Fitting a minibinder to a UPF0033 domain protein

The surface this binder covers is a short loop and the helix that follows it, where proline, methionine and leucine side chains lie beside positively charged lysines. It belongs to a UPF0033 domain-containing protein from Oceanospirillaceae. The structures and outcomes described here are all computed, and none is measured.

Target sequence: MTSSLCHHPSPGLYSSPKTHKASVVSVQQEDKILDMTGVACPMPLLKTKLTLKGLDAGQILKVIATDSGSWRDIPKFVGNSSHRLVEQREDAGEYLFWIERGEG

Starting binder, 91 residues: DIEIIYKLLIKFYKQVEKNPEIPVAEDLIDILEIVLEAMEKNPGELSPETLRQIINLMLEILREEEEESEEIEEMKKMVEEIMEAVEKLAQ

Predicted complex (target, then binder):
Amino acid sequence: MTSSLCHHPSPGLYSSPKTHKASVVSVQQEDKILDMTGVACPMPLLKTKLTLKGLDAGQILKVIATDSGSWRDIPKFVGNSSHRLVEQREDAGEYLFWIERGEG
Amino acid sequence: DIEIIYKLLIKFYKQVEKNPEIPVAEDLIDILEIVLEAMEKNPGELSPETLRQIINLMLEILREEEEESEEIEEMKKMVEEIMEAVEKLAQ
Repeated sequence: MTSSLCHHPSPGLYSSPKTHKASVVSVQQEDKILDMTGVACPMPLLKTKLTLKGLDAGQILKVIATDSGSWRDIPKFVGNSSHRLVEQREDAGEYLFWIERGEG
Repeated sequence: DIEIIYKLLIKFYKQVEKNPEIPVAEDLIDILEIVLEAMEKNPGELSPETLRQIINLMLEILREEEEESEEIEEMKKMVEEIMEAVEKLAQ
């Protein structure tokens, strides 16, 4: 049994007001960047959680990490939260995440 | 040495839980739950440098609290004690 990153993001519930804009935007449309390059686990996850709490609902946080644990830990955290993982990419040893701040 | 840090973190976690009305308590709990889980899953994997970063973050959160209280000062002292233990681990 394999899990995908899309298993439980809020699919098809009553409100998807940001789907139109968030789905279309390029990876450059973020409201805040959290640079965790060179930072070891669990700091990227910890800072991601805390930084999202300081954003308004609907804002996008871009996270840049190099610790391999972040590839699974950050999407797992987002999937168990009200936040939404907009995009996840690996590029030249960097792990990139775009996370939309949920309402919770 | 790492067990001492773990025990001190548990003690601090319990102190924060006693004071849920403090504005920064939720942030401190979030940090502590992540750190304690990491230490339990992979004992000794957290480096002294990473621990120092985490402890400094908690201390910064406490120092940004504008209200003076005996509870906040006690928490600051507890976090400073944890930092001292981390620095001994780094030796």

From the binder's second helix, Glu26, Asp27 and Asp30 form salt bridges with target Lys53, and Asp30 also pairs with Lys49. Binder Ile31, Ile34 and loop residue Leu46, with Gln53, Ile54 and Leu57 of the third helix, cover target Pro42, Met43, Leu45, Leu46 and Leu50. Each variant mutates the current lead, initially this starting binder.

Q: What is the expected effect on binding of mutating leucine 57 to glutamine?

A: Binding likely improves. Binder Leu57 rests against target Leu50. Glutamine keeps that contact and adds a hydrogen bond to target Lys47, so its amide probably suits a spot where hydrophobic surface meets charge. This variant becomes the current lead.

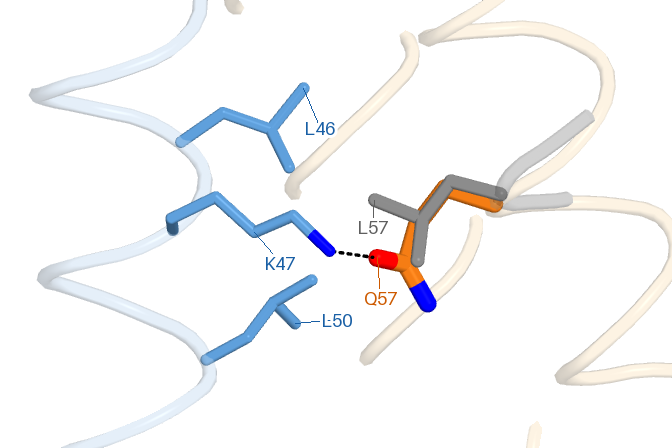
Leucine 57 to glutamine beside target Leu46, Lys47 and Leu50, with the old side chain gray, the new one orange and target residues blue. The close-ups each come from a single predicted structure, whose polar contacts are dashed; the description keeps to bonds found in a majority of the models.

Q: If we swap aspartate 30 to tyrosine, is the binder predicted to hold on any differently?

A: Yes, its predicted hold is far weaker. Binder Asp30 pairs with target Lys49 and Lys53, which a neutral aromatic ring cannot do in the same way. The variant cannot be placed on the target with confidence, so its contacts are unknown and the lost charge is only a plausible cause. Asp30 stays.

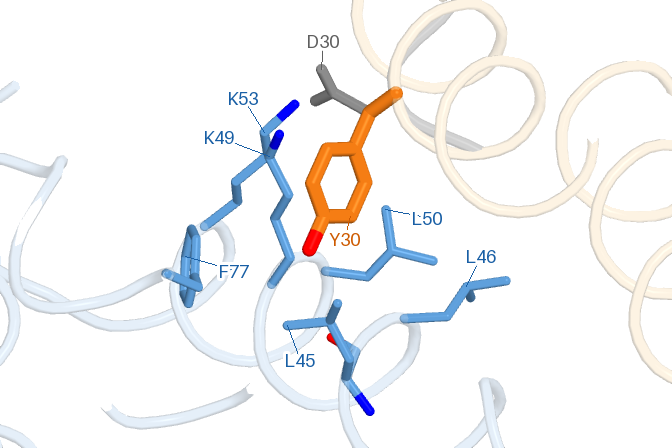
Aspartate 30 to tyrosine, overlaid on the earlier design's pose, near target Leu46, Lys49 and Lys53.

Q: Does isoleucine 31 to valine impair predicted binding?

A: No, predicted binding improves. Though a carbon smaller, valine at this second-helix position still meets target Leu46 and Leu50, and binder Gln57 now reaches target Leu46 too. The trim may let the surfaces settle closer together. The current lead now carries Gln57 and Val31.

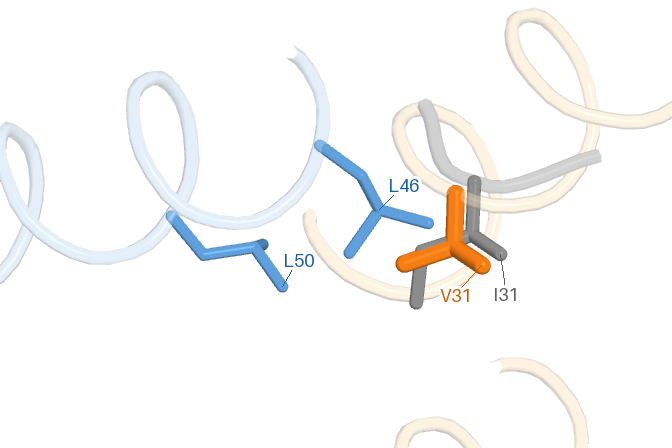
Isoleucine 31 to valine with target Leu46 and Leu50.

Q: Does the isoleucine 34 to leucine variant lose modelled affinity?

A: Yes, a great deal. Binder Ile34 spans target Pro42, Leu45 and Leu46, whereas leucine misses the proline. Binder Asp27 also leaves target Leu50, and Ile54 and Gln57 leave target Leu46. Since the isomers differ in where they branch, shape appears to matter here beyond hydrophobicity. Ile34 is kept.

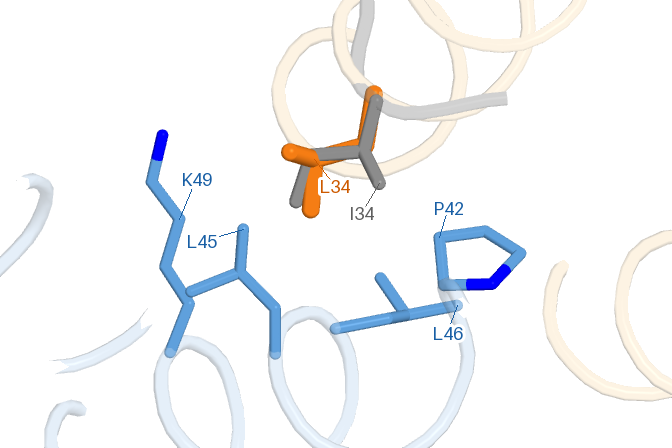
Isoleucine 34 to leucine among target Pro42, Leu45, Leu46 and Lys49.

Q: With isoleucine 61 changed to glutamine, would we expect a firmer grip?

A: No, the expected grip is weaker. Both side chains only graze target Leu50 from the third helix, so the contacts do not explain the decline. A polar amide may simply be a poorer neighbor for leucine when it finds no bonding partner on the target. The current lead is unchanged.

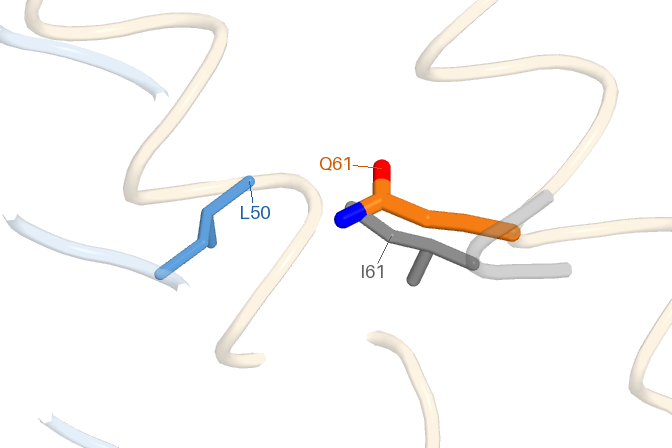
Isoleucine 61 to glutamine near target Leu50.

Q: Compared with the current lead, does glutamine 53 to methionine improve computed binding?

A: No, computed binding is on a par. Either residue lies against target Met43, while binder Gln57 loses touch with target Leu46 in the variant. A long, flexible side chain seems to serve here whether its tip is polar or not. Gln53 remains.

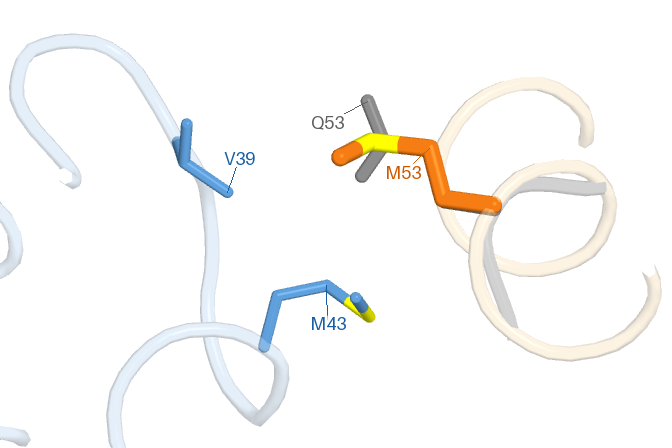
Glutamine 53 to methionine with target Val39 and Met43.

Q: What binding outcome should we expect from glutamine 57 to isoleucine?

A: Binding is likely impaired. Binder Gln57 touches target Leu46 and Leu50 and hydrogen-bonds to Lys47; isoleucine merely leans on the lysine. Binder Leu46 picks up target Pro42, but Asp27 lets go of target Leu50. Glutamine has now outdone both leucine and isoleucine, which suggests its hydrogen bond matters, and it is retained.

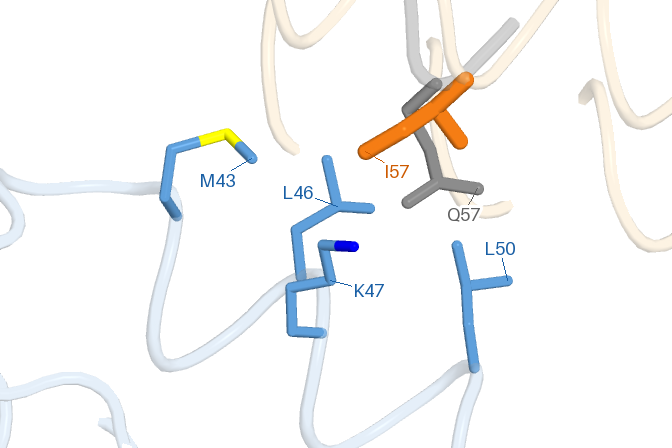
Glutamine 57 to isoleucine amid target Met43, Leu46, Lys47 and Leu50.

Q: If we swap alanine 38 to glycine, does the modelled hold change?

A: Yes, it weakens sharply. The methyl group of binder Ala38 sits on target Pro42, and glycine makes no lasting contact. Binder Ile54 also leaves target Leu46. A like-charge approach between binder Lys41 and target Lys76 disappears, evidently without compensating. Glycine probably leaves a gap and may also loosen the second helix, so Ala38 stays.

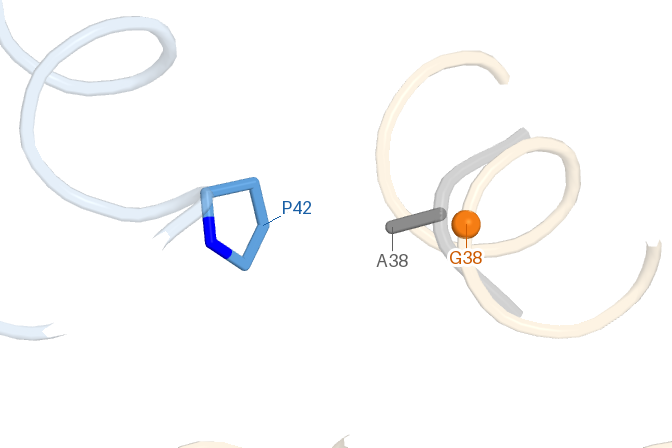
Alanine 38 to glycine next to target Pro42.

Q: Is threonine 50 to methionine predicted to impair binding?

A: Yes, predicted binding is heavily impaired. From the third helix, binder Thr50 brushes target Ala40, Cys41, Pro42 and Met43. Methionine presses on Ala40 alone. Binder Leu46 gains target Pro42, but Gln53 comes off target Met43 and Gln57 off target Leu46. The long side chain may nudge this helix out of position, and the variant is dropped.

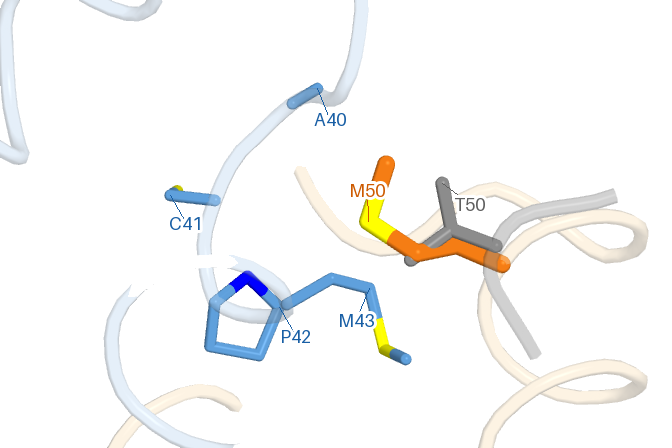
Threonine 50 to methionine facing target Ala40, Cys41, Pro42 and Met43.

Q: Does the valine 35 to threonine variant give up any computed affinity?

A: No, it gains computed affinity. Binder Val35, in the second helix, has no stable contact with the target, while the similarly shaped but more polar threonine just reaches target Leu46. Binder Leu46 gains target Pro42, and Ile54 loses target Leu46. These small shifts do not clearly account for the gain. Thr35 joins Val31 and Gln57 in the current lead.

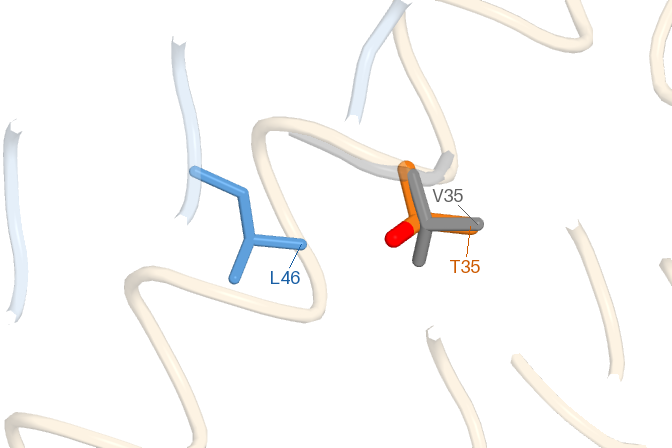
Valine 35 to threonine near target Leu46.

Q: Would aspartate 30 to phenylalanine give a firmer predicted hold?

A: No, a much weaker one. The ring lies across target Leu45, Leu46 and Lys49, but the aspartate's salt bridges are gone, as is the one from binder Glu26 to target Lys53. Binder Asp27 adds a pairing with target Lys49 and Ile61 meets target Leu50, yet Val31 loses Leu50 and Ala38 loses target Pro42. As with tyrosine, aromatic bulk seems a poor trade for negative charge, and Asp30 is kept.

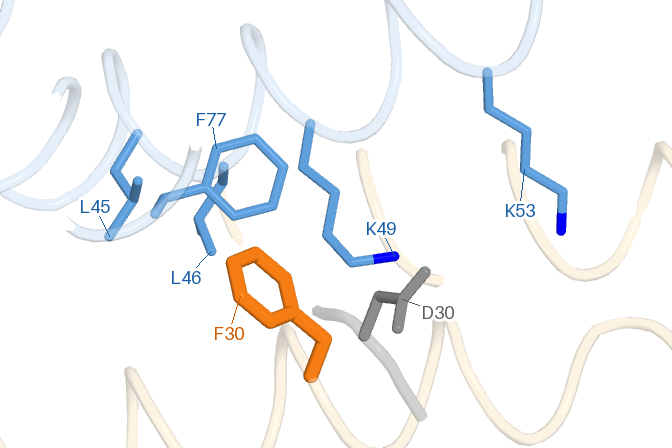
Aspartate 30 to phenylalanine with target Leu45, Leu46, Lys49 and Lys53.

Q: Against the current lead, is modelled binding better with threonine 50 to isoleucine?

A: No, modelled binding declines. Like methionine, isoleucine settles on target Ala40 and gives up threonine's light touch on Cys41, Pro42 and Met43. It branches as threonine does, but is larger and has no hydroxyl; either difference could be responsible. Thr50 remains.

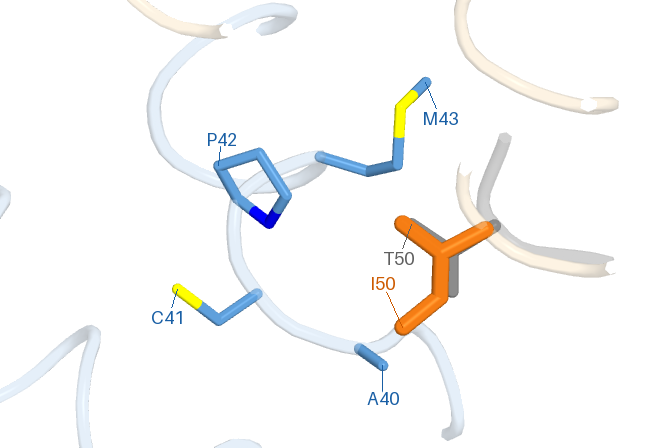
Threonine 50 to isoleucine beside target Ala40, Cys41, Pro42 and Met43.

Q: What is the expected result of mutating the binder's leucine 46 to phenylalanine?

A: Binding is likely comparable. Both residues reach from the binder's loop to target Pro42, and the ring finds no new partner. This position appears to have room for a larger hydrophobic group without rewarding it. The current lead keeps leucine.

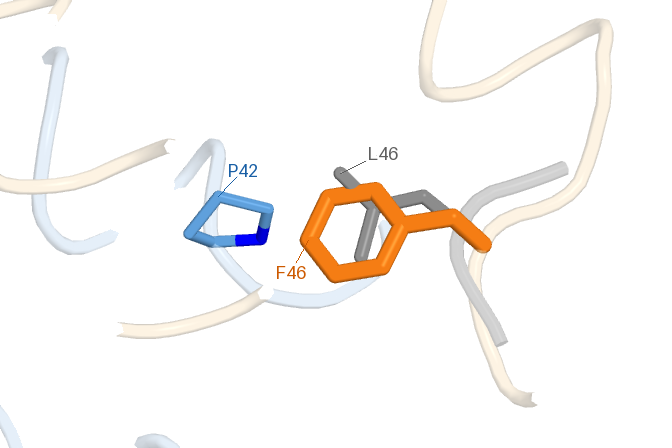
Binder leucine 46 to phenylalanine with target Pro42.

Q: If we swap isoleucine 54 to valine, does the predicted grip differ?

A: Not really; it is predicted to be much the same. Binder Ile54 sits against target Pro42 and Met43, while the shorter valine only skims target Met43 and Leu46. Close packing from this third-helix position may be less important than it looks. Ile54 stays.

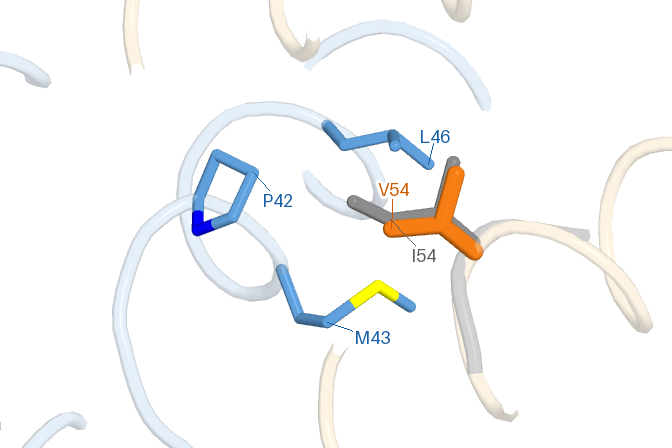
Isoleucine 54 to valine among target Pro42, Met43 and Leu46.

Q: Now that Thr35 is present, does glutamine 53 to methionine impair computed binding?

A: No, computed binding is left intact. Methionine keeps the contact with target Met43 and this time extends to target Val39. An added hydrophobic contact therefore need not bring a predicted gain, and the mutation is not carried forward.

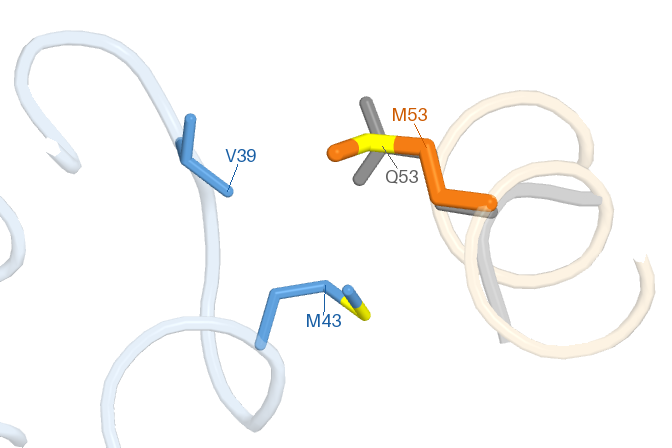
Glutamine 53 to methionine alongside target Val39 and Met43.

Q: Is the threonine 50 to alanine variant expected to lose affinity?

A: Yes, the expected loss is large. Of the target stretch from Ala40 to Met43, alanine retains only faint contact with Cys41, although binder Ile54 regains target Leu46. Smaller and larger replacements both fare worse, which points to threonine's particular size, its hydroxyl, or both. Thr50 is kept.

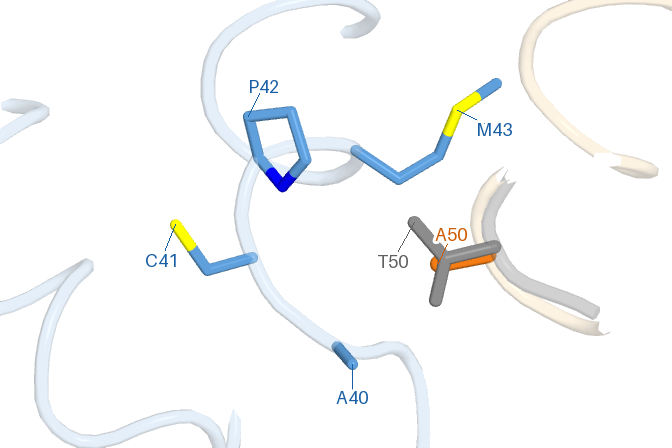
Threonine 50 to alanine opposite target Ala40, Cys41, Pro42 and Met43.

The best design overall combines leucine 57 to glutamine, isoleucine 31 to valine and valine 35 to threonine. It is predicted to bind far better than the starting binder, with a confidently modelled interface.

Final sequence: DIEIIYKLLIKFYKQVEKNPEIPVAEDLIDVLEITLEAMEKNPGELSPETLRQIINQMLEILREEEEESEEIEEMKKMVEEIMEAVEKLAQ

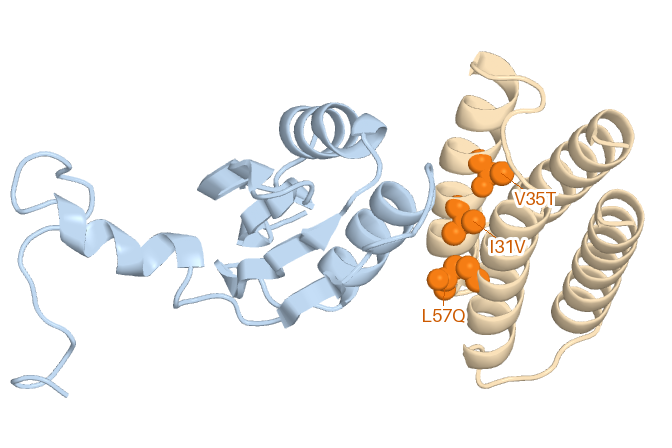
The whole final complex, with the target pale blue, the binder pale orange and the side chains that differ from the start as orange spheres.

Against this target, the predictions favor closely fitted side chains on the hydrophobic patch and polar partners for the lysines. Binder Asp30, alongside Glu26 and Asp27, supplies negative charge facing target Lys49 and Lys53, and Gln57 offers a hydrogen bond to target Lys47. Over target Pro42, Leu45, Leu46 and Leu50, the favored binder residues are a compact valine at 31, isoleucine at 34 and alanine at 38. Threonine is preferred at binder positions 35 and 50, and isoleucine over glutamine at 61, although all make only light contact.

Binder positions 46, 53 and 54 tolerate the hydrophobic replacements tried, without predicted benefit. The predictions argue against aromatic rings at binder position 30, leucine at 34, glycine at 38, methionine, isoleucine or alanine at 50, and a purely hydrophobic side chain at 57.